# Side-chain requirements at a nanobody interface with a SnoaL-like protein

The site examined on this bacterial SnoaL-like domain-containing protein posed a problem of mixed chemistry. Phenylalanines, methionines and prolines lay among charged side chains and loop backbone, so a binder had to cover nonpolar surface without stranding polar groups away from water.

Target sequence: MSIQEIADRLVELCKAGDFATAHAELYADDCVSIEPDGAPVKEVKGKEGLAQKGKQFDEMMEVHGFTVSAPIVADEFFSIVLGMDATFKPTGQRSNSSEIAVYEVKDGKIVKEEFFFRPQGSGM

Starting nanobody sequence: EVQLVESGGGLVQPGGSLRLSCAASGFTLSNYIMAWFRQAPGKEREGVSGIRGSDGSTYYADSVKGRFTISSDNAKNTVYLQMNSLRPEDTAVYYCARIDTYGGIPSFRGFTAYWGKGTLVTVSS

Co-folded model of the target and the binder:
């Protein structure tokens, strides 16, 4: 698959909330997922790690709404904006959030995803 | 090294009370969100109550409000769940969890959880 085809397919699956299929079809086995500095877990390796991260998300979050932008492609990379309206079950706090995700493609597979947003905890 | 050990479960009659304890080691409670979840047979794990270590604020699921009280004792590094007016539908394995977030407020993907082994609560006559 070309990088444009991978990006379009990822957006389609994310809009459907089907992250498991996205990981199975589009990701390399040794892929890396990177969160911003200050995250409780900065880096996750491999599809098993991604699946475990997704399971924890499903247990802790109740999603009310989810949005995905069109992809922006350049060279071996593409990006999307992800938006989410969700409740954090342990505290009952509901919030709207958004982040930029950047993906690196090698040999027709996603080898790296990296997320960008401003972490809460600065007092804002 | 993070360990969470729940205790205090058992068999109790409807209307009775139990106090669950979660002894934590490898970290200091005041820096984290601590929560109780429960899982009844054949059901998915659900949130029961939470306490934010930084300011002591608490949260309760609607099904337990007014009956359950979450608290912590920082000197003993232990979280408690006082369960009063117990009902048969409260029967479940109860799990303690430590929730790591960015500054105590979750972002889209910015948390992880550490789970205890659970303690069984059975409410039946």
């Amino acid at each position: 698959m070309s990088i444009q085809e991978i990006a379009d397919r990822l957006v389609e699956l994310c809009k459907a909330g089907d992250f498991a299929t996205a990981h199975a079809e589009l990701y390399a086995d040794d892929c890396v997922s990177i969160e911003p500095d200050g995250a409780p877990v900065k880096e996750v390796k491999g599809k098993e790690g991604l699946a475990q991260k997704g399971k924890q998300f499903d247990e802790m979050m109740e999603v009310h709404g989810f949005t995905v932008s069109a992809p922006i492609v350049a060279d071996e990379f593409f990006s999307i904006v992800l938006g989410m309206d969700a409740t954090f079950k342990p505290t009952g706090q509901r919030s709207n959030s958004s982040e930029i995700a950047v993906y690196e493609v090698k040999d027709g597979k996603i080898v790296k995803e990296e997320f960008f947003f401003r972490p809460q905890g600065s007092g804002m | 090294e993070v360990q969470l050990v729940e205790s205090g479960g058992g068999l109790v009659q409807p209307g009775g009370s139990l106090r669950l304890s979660c002894a934590a080691s490898g970290f200091t409670l005041s820096n984290y969100i601590m929560a109780w979840f429960r899982q009844a047979p054949g059901k998915e794990r659900e949130g029961v109550s939470g306490i934010r270590g930084s300011d002591g604020s608490t949260y309760y699921a609607d099904s337990v409000k007014g009956r359950f009280t979450i608290s912590s004792d920082n000197a003993k590094n232990t979280v408690y769940l006082q369960m009063n007016s117990l009902r048969p539908e409260d029967t479940a394995v109860y799990y303690c969890a430590r929730i790591d977030t960015y500054g105590g407020i979750p972002s889209f993907r910015g948390f992880t959880a550490y789970w205890g082994k659970g303690t069984l609560v059975t409410v039946s006559s």

No binding measurements entered this account; structures and outcomes alike were predictions. Residues were numbered sequentially along each chain, without an antibody scheme.

At the outset, the nanobody's CDR3 reached the target's helical surface around M60, its strand residues E99 and F115, and the loops around A39 and P119. CDR1, CDR2 and framework residues met the target loop at P90 and T91. Each variant was built on and compared with the working design, the best sequence up to that point.

## CDR3 and the surface from target F88 to F117

The first variant, F108K + R109K, replaced a phenylalanine lying against target F66, L82, M84 and E99, and an arginine that paired with target E99 near K53. Predicted binding was essentially unchanged, and neither substitution was kept. Binder K108 met target M84, S97 and F117, while K109 preserved the salt bridge, suggesting that either cation could serve there.

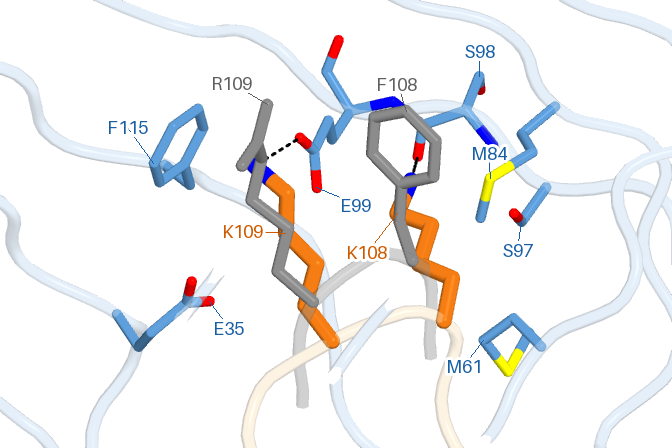
F108K + R109K near target M84, S97, E99 and F115, with old side chains in gray, new ones in orange and target residues in blue. Here and below, any dashes link polar atoms that lie close in one sampled model; only those that persist from model to model count as bonds in the text.

In G103A + P106A, the original glycine had grazed target G121 and the proline had rested on target F88. The pair was predicted to be neutral and was set aside. Binder A103 brushed target G38 and A106 still reached target F88, so the proline ring appeared dispensable.

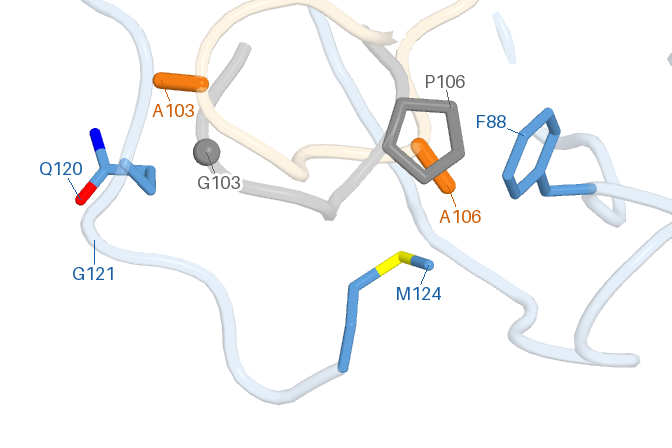
G103A + P106A beside target F88, Q120, G121 and M124.

I33L + G103D altered the same glycine and a CDR1 isoleucine touching target T91. Predicted affinity rose, and this became the working design. Binder L33 added target F88 to the T91 contact, while D103 lay lightly against target G38 and M124. Leucine's different branching may have fitted the loop better, although neither substitution was tested alone.

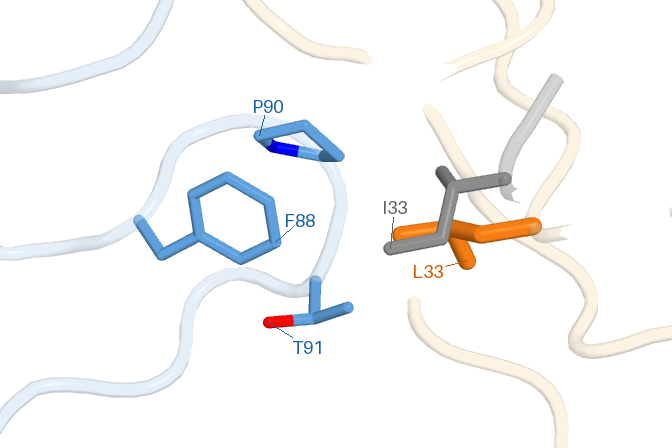
I33L with target F88, P90 and T91.

T101F + Y102F changed a threonine loosely adjoining target G38, P40 and F88, and a tyrosine that hydrogen-bonded to target E35 amid P36, G38, A39, F117 and P119. The combination was computed to be unfavorable. Binder F101 reached target F88 and M124; F102 kept most ring contacts but lost the hydrogen bond. Either that loss or the added bulk could have been responsible.

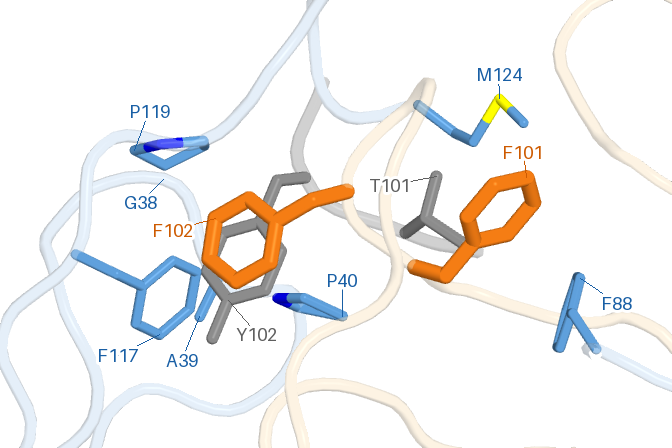
T101F + Y102F among target A39, F88, F117, P119 and M124.

## CDR2 and CDR3 along the target's loops and helical surface

Before Y59T + T112E, the tyrosine contacted target T91 and the threonine skimmed target P40 and Q56. Predicted binding was reduced, even though binder T59 hydrogen-bonded to the target P90 backbone and E112 met target V41. These contacts perhaps failed to repay the loss of a ring or the partial desolvation of a carboxylate.

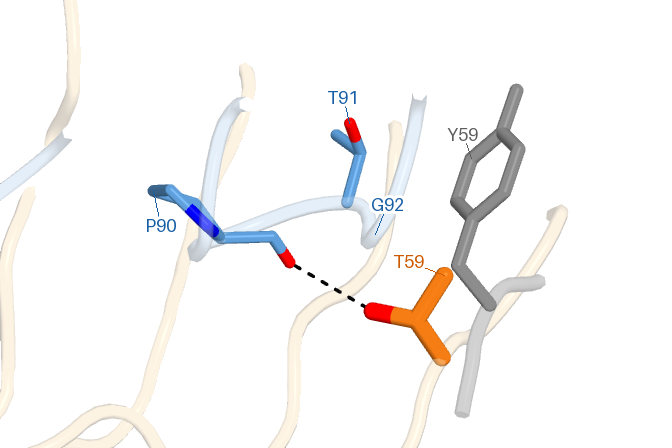
Y59T against target P90, T91 and G92.

S54R + S107L enlarged two serines, the first lacking a stable partner and the second just reaching target F88, F117 and P119. Predicted affinity fell. Binder R54 also found no partner, while L107 leaned on target F117. Elsewhere, binder F37 lost target K89 and binder R109 lost target E35, suggesting a small, costly rearrangement.

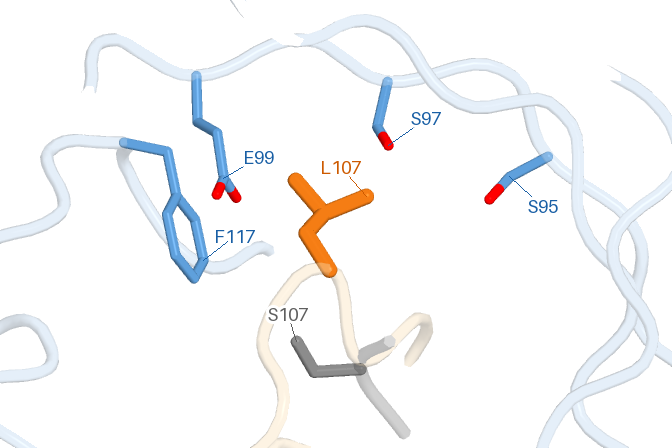
S107L near target S95, S97, E99 and F117, with the old binder superposed on the new pose.

Y59T + F111V removed the ring beside target T91 and another nestled among target F57, M60 and M61. This variant was predicted to be strongly deleterious. Binder T59 again bonded to the target P90 backbone, but V111 touched target M60 and F88 without reaching F57 or M61. Because the decline exceeded that of Y59T + T112E, valine was probably too short for this hydrophobic patch.

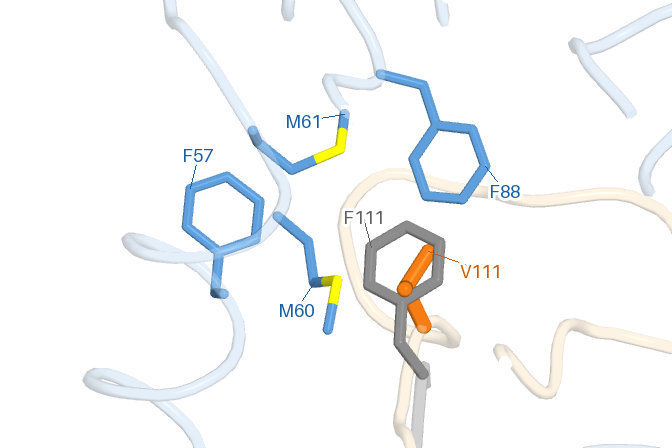
F111V among target F57, M60, M61 and F88.

R52N + T101R replaced an arginine hydrogen-bonded to the target S122 backbone, together with the threonine near target P40 and F88. The result was computed to be unfavorable. Binder N52 made no lasting contact, R101 lay against target F88, and binder Y102 lost its bond to target E35. Lost hydrogen bonds and a bulky cation on nonpolar surface were both plausible costs.

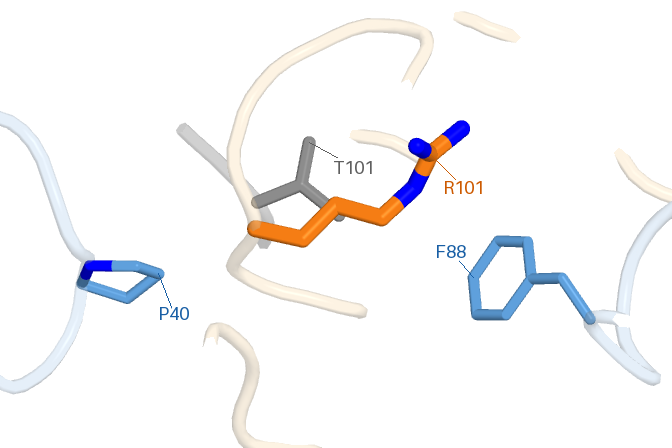
T101R beside target P40 and F88.

R52K + F111R exchanged the same arginine and the phenylalanine covering target F57, M60 and M61. Predicted binding was reduced. Binder K52 only brushed target M124, and R111 left the patch for target F88. Charge probably suited that patch poorly, although the lost bond to target S122 may also have mattered.

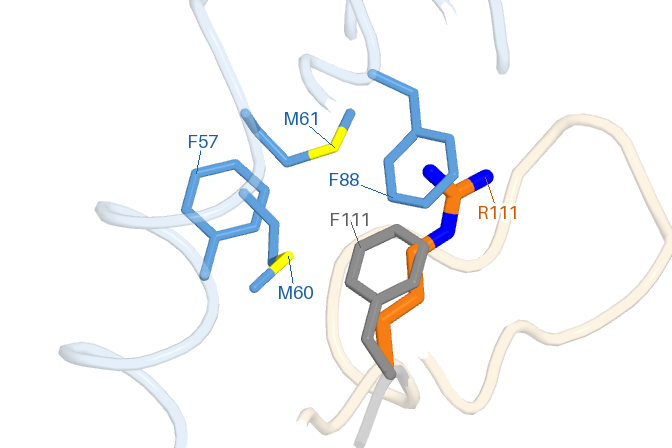
F111R with target F57, M60, M61 and F88.

T101F + D103E concerned two lightly engaged residues, the threonine near target G38, P40 and F88 and the aspartate near target G38 and M124. The pair was predicted to be deleterious. Binder F101 made only glancing contact with target P40, as did E103 with target Q120, and the contacts offered no clear explanation.

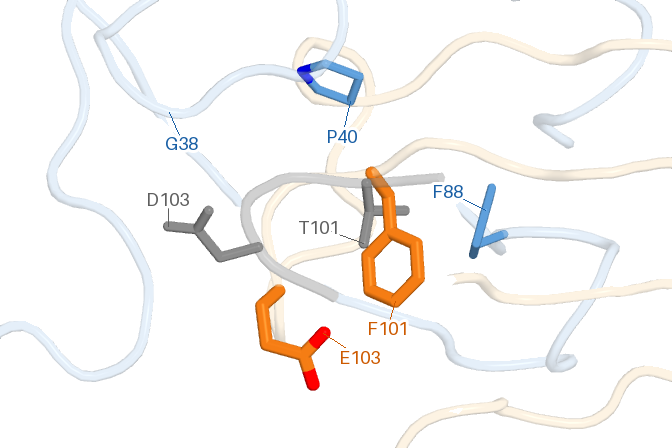
T101F + D103E near target G38, P40 and F88.

D103E + S107K lengthened that aspartate and the serine bordering target F88, F117 and P119. Predicted affinity held about level, so the working design still carried only I33L + G103D. Binder E103 formed a backbone hydrogen bond with target G121, and K107 formed one with target S97 while touching F117. The new bonds may merely have replaced bonds to water.

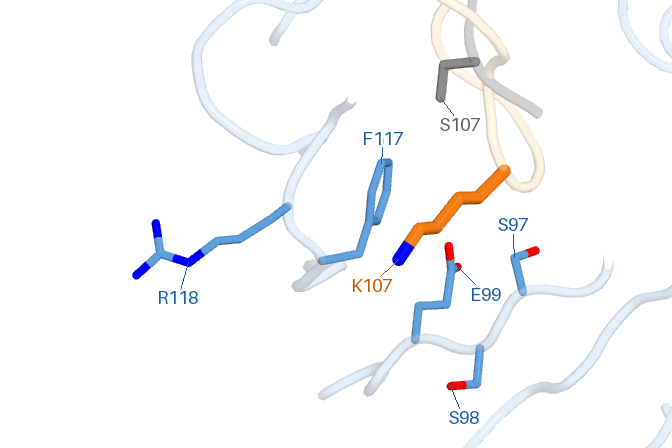
S107K near target S97, E99 and F117, with the old binder superposed on the new pose.

Within CDR2, R52Y + Y59Q replaced the partners of target S122 and T91, respectively. Predicted affinity declined, and the variant was dropped. Both new side chains touched target T91, and the bond to S122 disappeared. Every variant altering binder R52 or Y59 fared worse, which suggested that both were useful, although neither was changed alone.

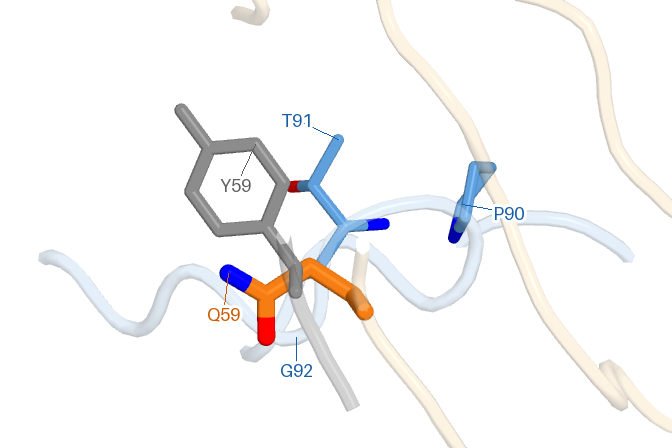
Y59Q beside target P90, T91 and G92.

## CDR3 between target E99 and M60

F108R + T112K replaced a phenylalanine, by then lying against target M61 and S95, and the threonine near target P40 and Q56. Predicted binding was improved, and both substitutions were carried forward. Binder R108 formed a salt bridge with target E99 and touched F117, while K112 met target V41. The backbones of binder G110 and A113 hydrogen-bonded to target V41 and Q56, respectively. Charge pairing and better seating of the loop may both have contributed.

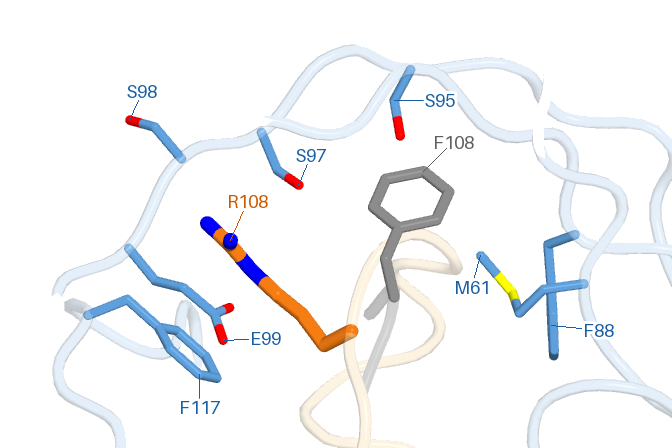
F108R among target M61, S95, E99 and F117.

In P106R + F111L, the proline had contacted target F88 and Q93, and the phenylalanine target Q56, F57, M60 and M61. The variant was computed to be favorable and became the working design. Binder R106 hydrogen-bonded to target Q120, while L111 retained target Q56 and M60. Leucine, longer than valine and uncharged, perhaps preserved enough hydrophobic contact while arginine added a polar link.

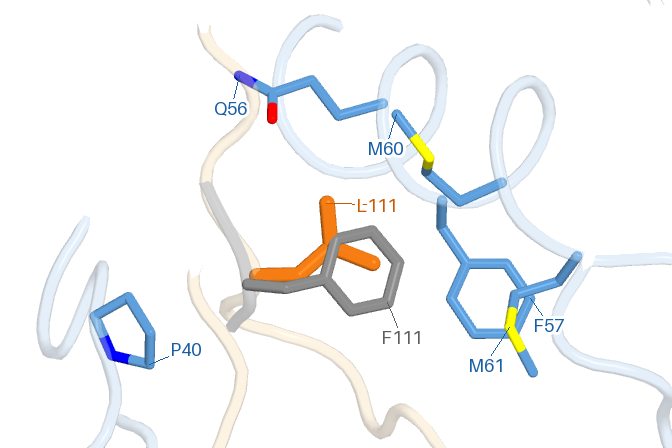
F111L against target Q56, F57, M60 and M61.

D103K + L111W reversed the charge of an aspartate then touching target Q120 and enlarged the leucine beside target Q56 and M60. Predicted affinity fell. Binder W111 spread across target Q56, F57, M60, M61 and F88, but K103 had no stable partner, and backbone hydrogen bonds to target P90 and T91 were lost. The indole may have displaced neighboring segments, or the charge reversal may have been costly.

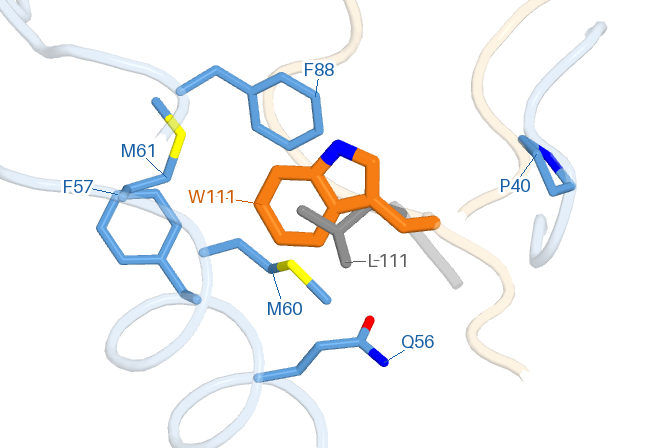
L111W among target Q56, F57, M60, M61 and F88.

## CDR1 and the start of CDR3 around target F88

L33F + T101Y placed rings at two positions contacting target F88, the leucine also touching target T91. The change was predicted to be neutral and was not retained. Binder F33 met target P90, T91 and M124, and Y101 hydrogen-bonded to the target G123 backbone. Gains along the target's tail were apparently offset as binder A35 and G50 lost target P90 and binder I99 lost target F88.

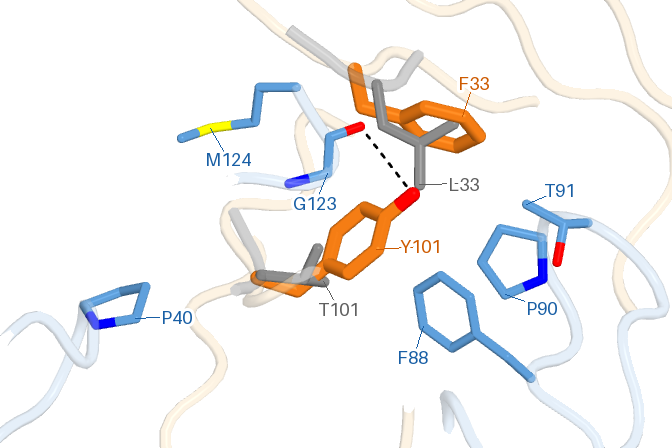
L33F + T101Y with target F88, P90, T91, G123 and M124.

L33R + Y102F replaced that leucine and the tyrosine, which by then hydrogen-bonded to the backbone of target P36 and A39. This pair was predicted to be beneficial and was adopted. Binder R33 kept contact with target F88, and F102 remained among target G38, A39, F117 and P119. Binder Y59 also gained target P90 and G92. The hydroxyl thus seemed dispensable, pointing to T101F as the likelier liability in T101F + Y102F, although the backgrounds differed.

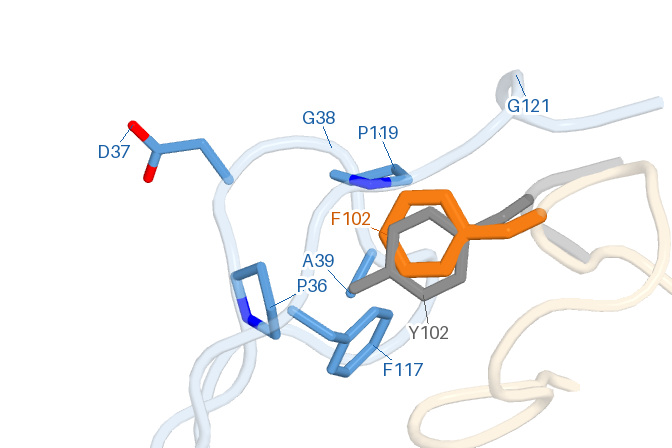
Y102F among target P36, G38, A39, F117 and P119.

## The assembled interface

The best design overall carried I33R + Y102F + G103D + P106R + F108R + F111L + T112K. Its predicted binding was greatly improved over the start, and its interface was modelled with confidence.

Final nanobody sequence: EVQLVESGGGLVQPGGSLRLSCAASGFTLSNYRMAWFRQAPGKEREGVSGIRGSDGSTYYADSVKGRFTISSDNAKNTVYLQMNSLRPEDTAVYYCARIDTFDGIRSRRGLKAYWGKGTLVTVSS

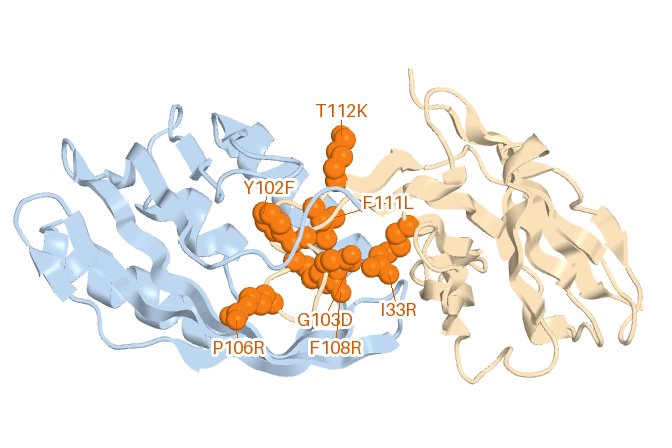
The final complex, with the target in pale blue, the binder in pale orange and side chains differing from the start as orange spheres.

The predictions favored a binder that covered the target's nonpolar surface with side chains of suitable size. Binder F37, I99 and W115, never varied, lay over target M60 and its surroundings. Position 111 suited leucine or phenylalanine against the helical patch, and position 102 held an aromatic ring between target A39 and P119 with no apparent need for a hydroxyl. Binder Y59 was best retained against target P90 to G92, as was R52 in the same CDR, despite its lack of a steady final contact.

Around these contacts, the predictions favored long cationic side chains at binder positions 33, 106, 108 and 112, with aspartate at 103, although each arrived as half of a pair. A cation at 109 supplied the lasting salt bridge to target E99. Binder R108 finally lay against target M61 and F88 instead, so these long residues may have offered contact surface as much as charge. Backbone hydrogen bonds from binder I105, G110 and A113 also held CDR3 against the target.

With the same caution about paired substitutions, the predictions argued against valine, arginine or tryptophan at binder position 111, phenylalanine or arginine at 101, lysine at 103, leucine at 107 and glutamate at 112. Larger side chains that gained contacts locally often brought no predicted benefit when contacts elsewhere, particularly along target F88 to T91, were lost.